# Nanobody edits against a cyanobacterial DUF86 domain-containing protein

## The starting design

The starting design was a 113-residue nanobody (VHH) modelled against a helical face of a DUF86 domain-containing protein from Cyanobacteriota. Nothing was tested at the bench: all structures and changes in binding were computed.

Target sequence: MILSEGNLLIHWFMDAIHQVIRSNYALLADAIQAELMFLSTLSELIEDPTFRESIAEVIYSLGELSDTIDLQRRYLRSR

Starting nanobody: QVQLQESGGGLVQAGGSLRLSCAASGNIFSIYAMGWYRQAPGKEREFVAAIRRNGIPRYADSVKGRFTISRDNAKNTVYLQMNSLKPEDTAVYYCASRNKYYWGQGTQVTVSS

Predicted complex (target, then binder):
């Protein structure tokens, strides 16, 4: 079955949007990994235990966000 | 020097159980929460479970109720108890620090039907 011209345009548009979203998730994943590297370095240099614990909580939260982004990227690629 | 080392993988029948271990260097274990990831052939690595330094766990939806992550601070070791295993759990399982900077070499888990 041949799709109508309107249906073909809609499919093309949805594919283009998905590609933009995938590109933005890739950029965000890279930024998060850079922040994880920076915070890990800072945590290893800081001696104050309260400050180190605060940094550790941020690292954990960014790791969770990184996992969530990886899941979203995988979903978008399988689409 | 090896900083994270997995063990305990192997071949098991569906419905069976395995326990994975990850020995970590003390400076990694004391600073970071720890987690498990897995990668099946031809697929991307995916999150399985993580455990905070205070012992609070988090699981992927696909393994909740079947897998249990735990940590032993005296041994600097993280465990993944895998029960009710399914063929789709077949993968190389990796131990990692939560910052995703330190990774083990992986241990193969194969679940036959």
């Amino acid at each position: 079955m041949i799709l109508s011209e309107g249906n073909l345009l809609i499919h093309w548009f949805m594919d283009a949007i998905h590609q933009v979203i995938r590109s933005n998730y890739a950029l965000l994943a890279d930024a998060i990994q850079a922040e994880l590297m920076f915070l890990s370095t800072l945590s290893e240099l800081i001696e104050d235990p309260t400050f180190r614990e605060s940094i550790a909580e941020v690292i954990y939260s960014l790791g969770e966000l990184s996992d969530t982004i990886d899941l979203q990227r995988r979903y978008l690629r399988s689409r | 020097q090896v900083q994270l080392q997995e063990s305990g993988g192997g071949l098991v029948q569906a419905g069976g159980s395995l326990r994975l271990s990850c020995a970590a260097s003390g400076n990694i274990f004391s600073i970071y929460a720890m987690g498990w990831y897995r990668q099946a052939p031809g697929k991307e690595r995916e999150f399985v479970a993580a455990i905070r330094r205070n012992g609070i766990p988090r699981y992927a939806d696909s393994v909740k109720g079947r897998f249990t992550i735990s940590r032993d601070n005296a041994k600097n070791t993280v465990y993944l108890q895998m029960n009710s295993l399914k063929p789709e759990d077949t993968a190389v399982y990796y131990c990692a620090s939560r910052n995703k900077y330190y990774w083990g070499q992986g241990t193969q888990v194969t679940v036959s039907s």

Numbering runs sequentially along each chain, without an antibody scheme. The nanobody's CDR1 lay over the target's Ser40, Ile59 and Tyr60, while CDR2 arginines paired with the target's Glu53, Glu57 and Glu64. CDR3 reached from the target's Met37 to Asp67 and Asp70. Framework residues also met target Asp67 and formed salt bridges with target Arg74 and Arg77.

Each mutant was compared with its parent, the best design up to that point.

## Y32R

Tyr32 in CDR1 rested against the target's Ser40 and Ile59 and hydrogen-bonded to its Glu44. With arginine there, predicted affinity fell, and the edit was dropped. The mutant could not be placed reliably on the target. A flexible, charged chain was probably a poor substitute for a ring covering Ile59.

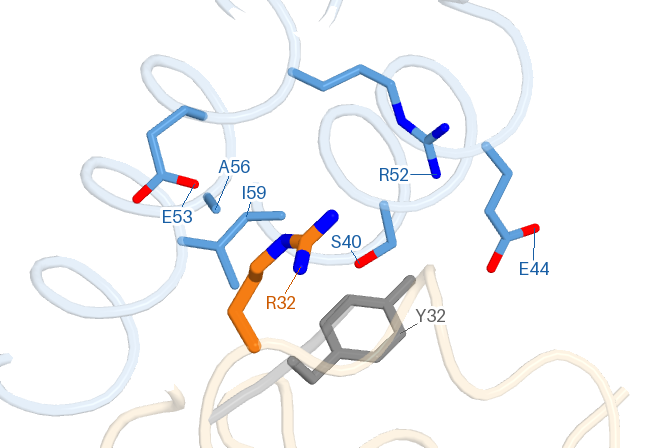
Y32R overlaid on the parent's pose near target Ser40, Glu44 and Ile59, with the old side chain gray, the new one orange and target residues blue. These views use one predicted model apiece and draw its polar contacts as dashes; the text follows the consensus of the predictions, so the two can differ.

## R53Q

Arg53 in CDR2 formed a salt bridge with the target's Glu53. Changing it to glutamine left predicted affinity about the same, so the parent stayed. Gln53 only grazed target Ala56, suggesting that the lost ion pair had contributed little.

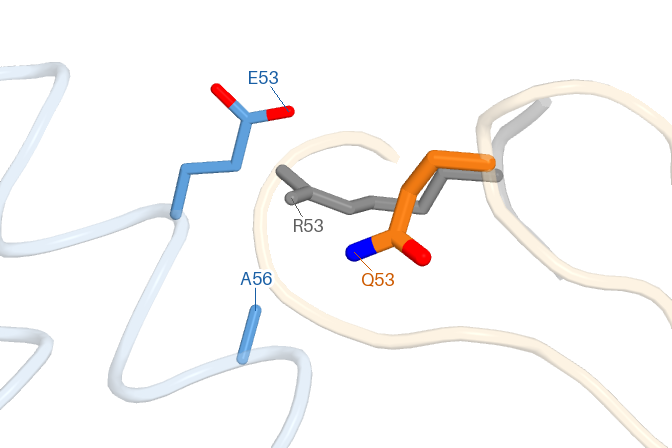
R53Q beside target Glu53 and Ala56.

## K100Y

Lys100 in CDR3 lay against the target's Ser66, hydrogen-bonded to it, and formed salt bridges with target Asp67 and Asp70. The tyrosine mutant was predicted to bind worse and was set aside. Its position on the target was uncertain. A neutral ring cannot form salt bridges, which may explain the loss.

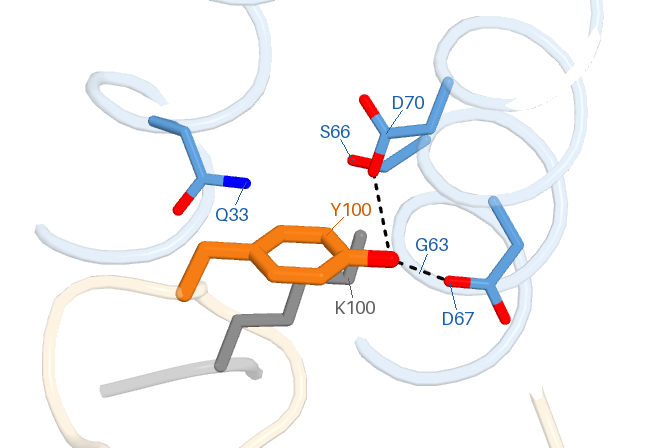
K100Y beside target Ser66, Asp67 and Asp70.

## R58H and K100S

Arg58 in CDR2 lay along the target's Glu64 and paired with its charge, while Lys100 engaged target Ser66, Asp67 and Asp70. With histidine and serine in their places, predicted affinity was lower, and neither edit was kept. No dependable binding geometry emerged. Removing positive charge opposite an acidic patch was a plausible cause, though the edits' shares could not be separated.

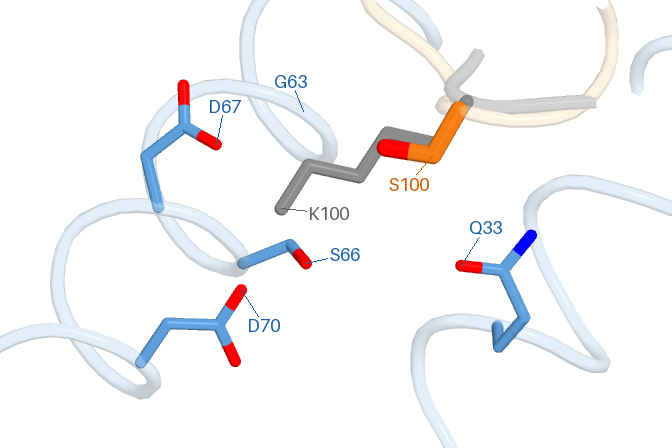
K100S overlaid on the parent's pose near target Ser66, Asp67 and Asp70.

## A33G and R98S

This mutant shortened two side chains that touched the target's Tyr60: Ala33 in CDR1 and Arg98 in CDR3. Arg98 also contacted target Glu64 and formed a salt bridge with target Asp67. Predicted affinity rose, and the mutant became the parent.

Gly33 only brushed Tyr60, whereas Ser98 stayed against it. The nanobody's Arg58 traded its salt bridge with target Glu64 for one with Asp67 and gained a hydrogen bond to Tyr60. Its Lys100 lost the bridge to target Asp70 but gained contact with Gly63. Smaller side chains may have let the loops settle differently, but neither edit could be credited alone.

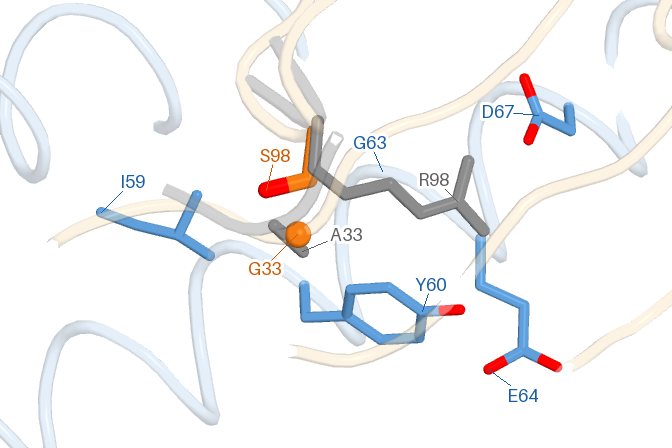
R98S and A33G near target Tyr60, Glu64 and Asp67.

## S98M

The nanobody's Ser98, which sat against the target's Tyr60, became methionine. Predicted affinity fell sharply, and serine was retained. The mutant had no well-defined placement. Methionine may have crowded the rearranged interface, although the starting design had accommodated arginine here, so size alone was an incomplete explanation.

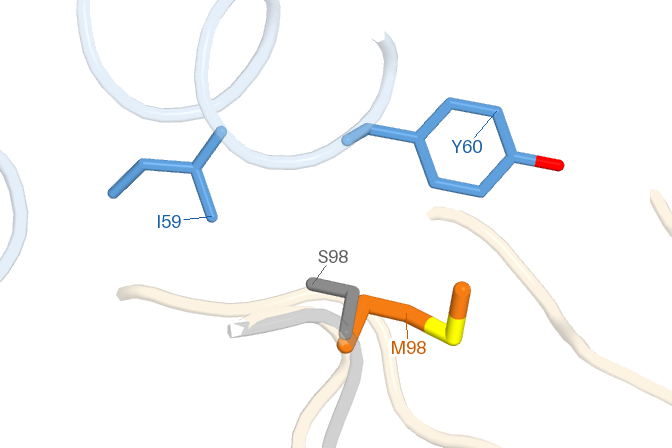
S98M beside target Ile59 and Tyr60.

## S98G

Glycine was next put in place of Ser98, removing the side chain that met target Tyr60. This mutant was predicted to bind worse and was not kept. The modelled complex was too uncertain to interpret, but glycine may have given up useful contact and loosened CDR3.

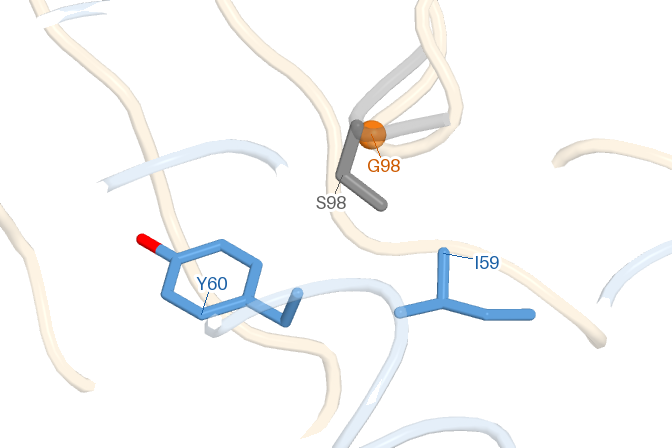
S98G beside target Ile59 and Tyr60.

## I31Q and R58S

Ile31 in CDR1 lightly touched the target's Ser43, Arg52 and Ala56. The nanobody's Arg58 contacted target Glu64, hydrogen-bonded to Tyr60 and paired with Asp67. Changing them to glutamine and serine left predicted affinity essentially level, and the parent was retained.

Gln31 made only glancing contacts, with target Glu44, Arg52 and Ala56. Ser58 kept just the hydrogen bond to Tyr60, and the nanobody's Tyr102 lost its hydrogen bond to target Glu44. The salt bridge from position 58 appeared dispensable, unless the two edits offset each other.

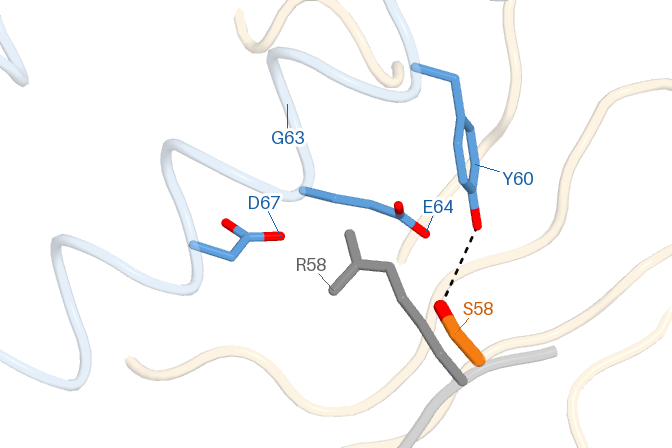
R58S near target Tyr60, Glu64 and Asp67.

## N99D

Asn99 in CDR3 hydrogen-bonded to the target's Ser40. With aspartate, predicted affinity was much lower, and the edit was discarded. No credible docked arrangement was found. Aspartate has nearly the same shape, so its negative charge or its lack of a side-chain hydrogen-bond donor was the likely problem.

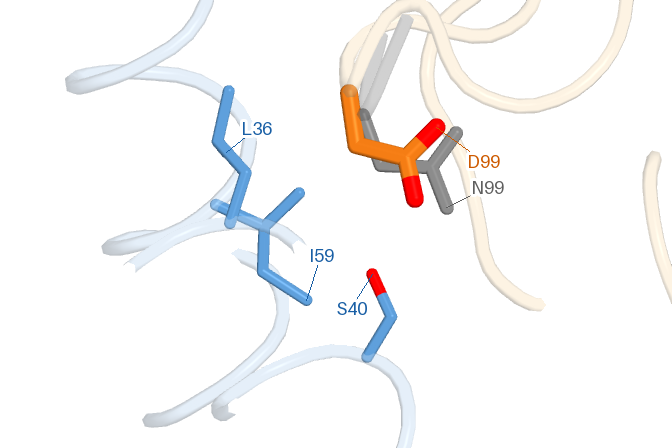
N99D overlaid on the parent's pose near target Leu36, Ser40 and Ile59.

## Y32K and I56N

In this parent, Tyr32 covered the target's Ser40 and Ile59, and Ile56 in CDR2 just reached target Tyr60. The mutant carrying lysine and asparagine was predicted to bind far worse and was dropped. Its placement was unresolved. Losing the ring at position 32 would fit the Y32R result, but I56N may also have contributed.

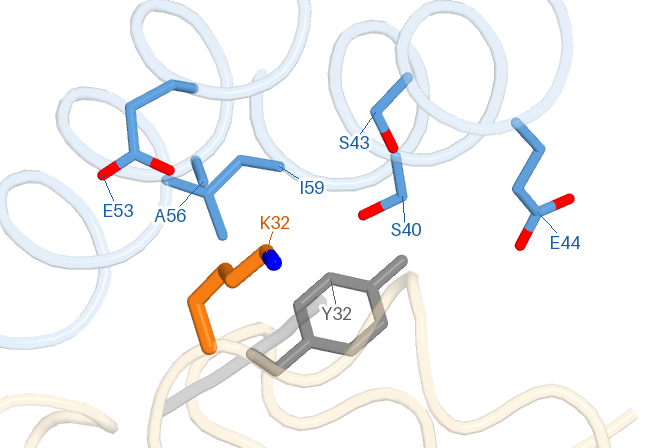
Y32K overlaid on the parent's pose near target Ser40, Glu44 and Ile59.

## R53E

The nanobody's Arg53, now touching target Ala56 as well as pairing with target Glu53, was changed to glutamate. Predicted affinity hardly moved, and arginine stayed. The new side chain merely skimmed the target's Ala56 and Glu57. Tolerance of even a reversed charge suggested that this position was peripheral.

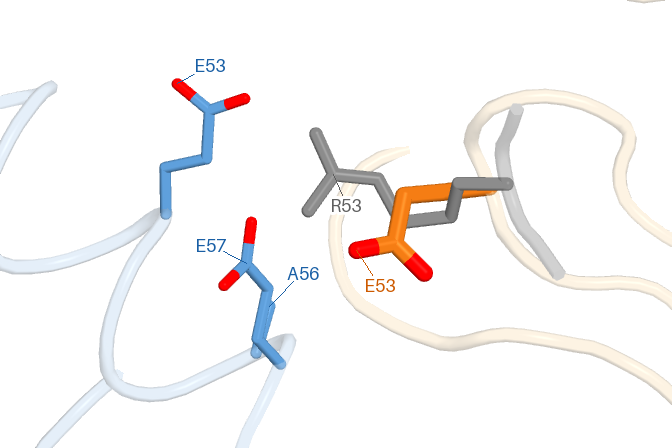
R53E near target Glu53, Ala56 and Glu57.

## R52D

The nanobody's Arg52, in CDR2, formed a salt bridge with target Glu57 and leaned on target Tyr60. With aspartate there, predicted affinity was higher, and this mutant became the parent.

Asp52 lost the salt bridge but stayed against Tyr60 and gained a backbone hydrogen bond with it. A shorter side chain may have fitted the ring better. Charge pairing did not explain the gain, since the nearby target surface was acidic.

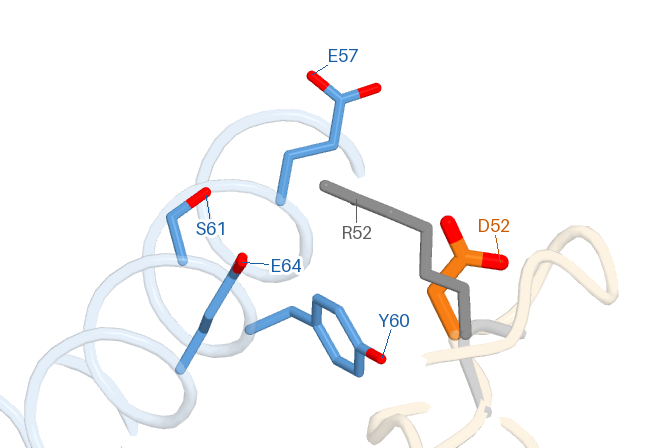
R52D near target Glu57, Tyr60 and Glu64.

## Y32R on a later parent

The nanobody's Tyr32, in contact with target Ser40 and Ile59 and hydrogen-bonded to target Glu44, was again changed to arginine. Predicted affinity fell steeply, so tyrosine remained. The mutant could not be positioned with any certainty, reinforcing the inference that this surface suited a ring better than a long cation.

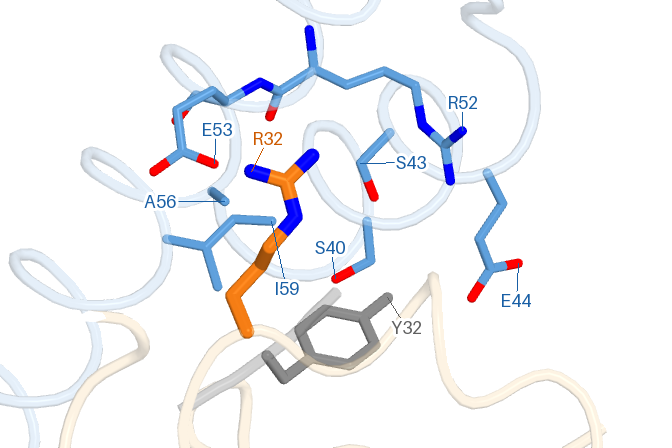
Y32R overlaid on the parent's pose near target Ser40, Glu44 and Ile59.

## S98G on a later parent

Ser98, still against target Tyr60, was changed to glycine in the Asp52 background. The mutant was predicted to bind worse and was set aside. This time the contacts could be read: Gly98 lost Tyr60 and only brushed target Ile59 and Gly63, while the nanobody's Tyr102 lost its hydrogen bond to target Glu44. Serine's small contact with Tyr60 therefore seemed useful.

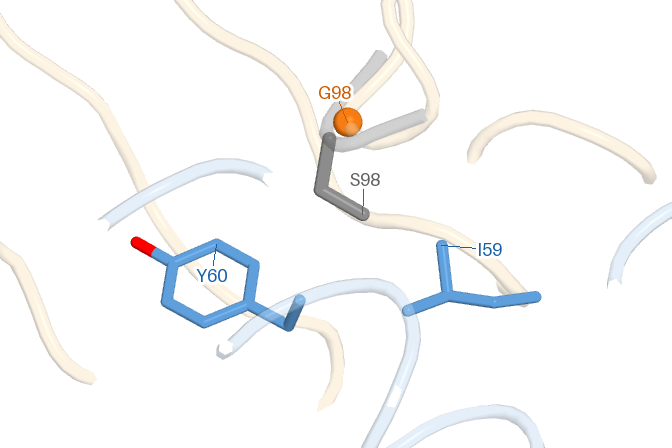
S98G in the Asp52 background, beside target Ile59 and Tyr60.

## I31F

Ile31 in CDR1, which made only faint contact with the target's Ser43, Glu44, Arg52 and Ala56, became phenylalanine. Predicted affinity rose substantially, and the mutant became the parent.

Phe31 nestled against target Ser43, Arg52, Ile55, Ala56 and Ile59. The larger ring probably filled a partly hydrophobic recess that isoleucine had left open, outweighing the loss of the hydrogen bond from the nanobody's Tyr102 to target Glu44.

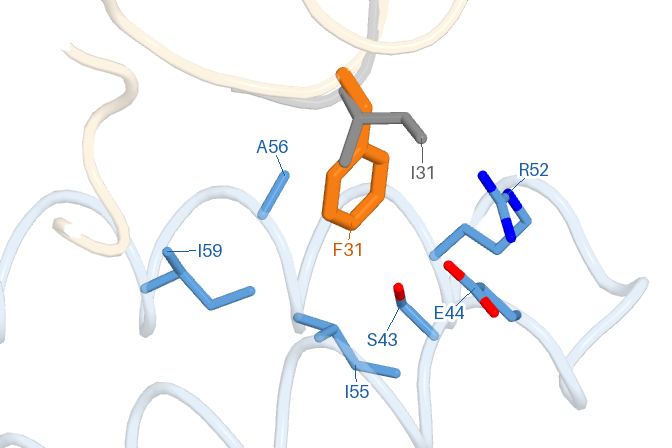
I31F among target Ser43, Arg52, Ile55, Ala56 and Ile59.

## F31Y and R53H

Phe31, seated against target Ser43, Arg52, Ile55, Ala56 and Ile59, became tyrosine. The nanobody's Arg53, which touched target Ala56 and paired with target Glu53, became histidine. Predicted affinity was far lower, and neither edit was carried forward.

Tyr31 lay against target Glu44 and Arg52, losing the hydrophobic contacts. His53 touched and hydrogen-bonded to target Glu53, and the nanobody's Arg58 gained packing against target Tyr60. Because position 53 had tolerated other edits, a hydroxyl ill-suited to the recess was the likelier cause, though F31Y was not tested alone.

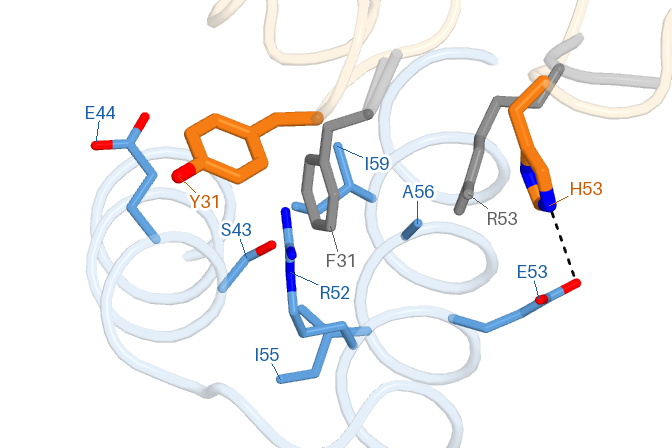
F31Y and R53H near target Glu44, Arg52, Glu53, Ile55 and Ile59.

## K100T

The nanobody's Lys100 lay over target Gly63, hydrogen-bonded to Ser66 and formed a salt bridge with Asp67. The threonine mutant was predicted to bind much worse, so lysine was kept. No trustworthy placement was obtained. Like tyrosine and serine, threonine lacked the long, positively charged side chain that this site appeared to need.

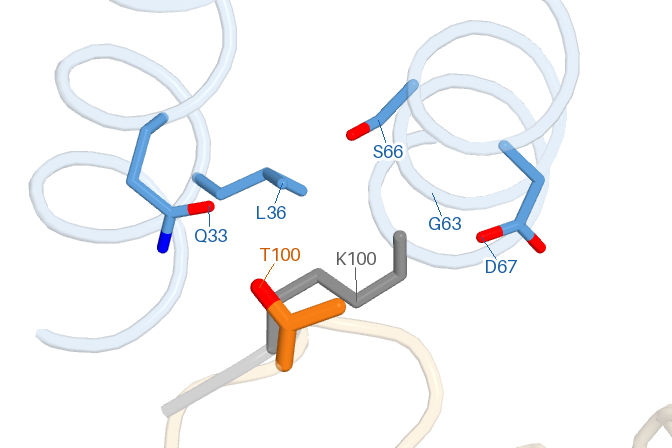
K100T overlaid on the parent's pose near target Gly63, Ser66 and Asp67.

## R58K

The nanobody's Arg58, which hydrogen-bonded to target Tyr60, lay along Glu64 and paired with Asp67, became lysine. Predicted affinity fell markedly, and the parent stood. The mutant's binding geometry was indeterminate. Positive charge alone was apparently insufficient, yet serine had been tolerated here alongside I31Q. Lysine may have failed to keep the Tyr60 hydrogen bond that arginine and serine both made, but the contacts did not settle this.

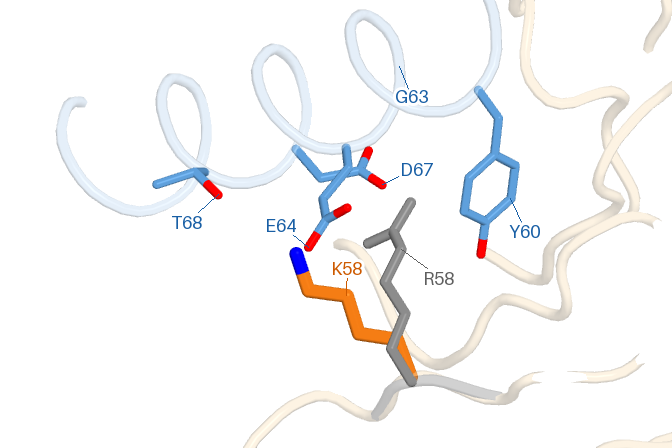
R58K overlaid on the parent's pose near target Tyr60, Glu64 and Asp67.

## The final design

The best design carried I31F, A33G, R52D and R98S. It was predicted to bind far better than the starting nanobody, and its interface was modelled with confidence.

Final nanobody: QVQLQESGGGLVQAGGSLRLSCAASGNIFSFYGMGWYRQAPGKEREFVAAIDRNGIPRYADSVKGRFTISRDNAKNTVYLQMNSLKPEDTAVYYCASSNKYYWGQGTQVTVSS

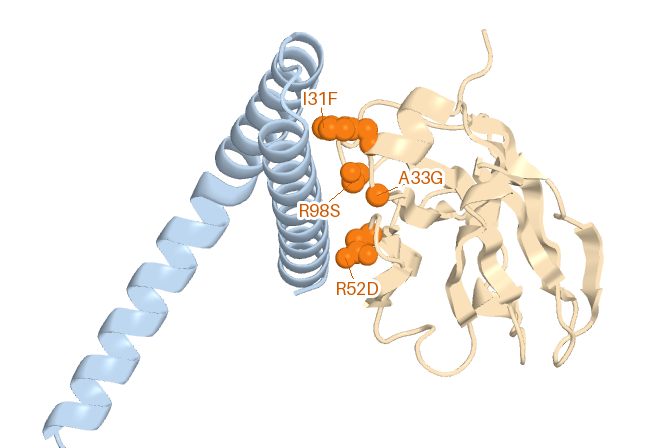
The final complex, with the target pale blue, the nanobody pale orange and side chains that differ from the start as orange spheres.

## What the target wants from a binder

The predictions favored aromatic CDR1 residues around the target's Ile59: phenylalanine at binder position 31, reaching target Ile55 and Ala56, and tyrosine at 32, beside target Ser40. Around target Tyr60, they favored short side chains that kept contact, namely Asp52 and Ser98, the latter introduced together with Gly33.

For polar contacts, they favored binder Asn99 at target Ser40 and Lys100 at target Ser66 and Asp67. Arg58 linked target Tyr60, Glu64 and Asp67, although serine was tolerated in a double mutant. The unedited framework residues Tyr37 and Phe47 also met Asp67 in the final model.

The predictions argued against long cations at binder position 32, methionine or glycine at 98, aspartate at 99, neutral replacements at 100, lysine at 58 and probably tyrosine at 31. Salt bridges were a poor guide on their own: position 53 was indifferent to charge, and giving up the ion pair at 52 came with higher predicted affinity.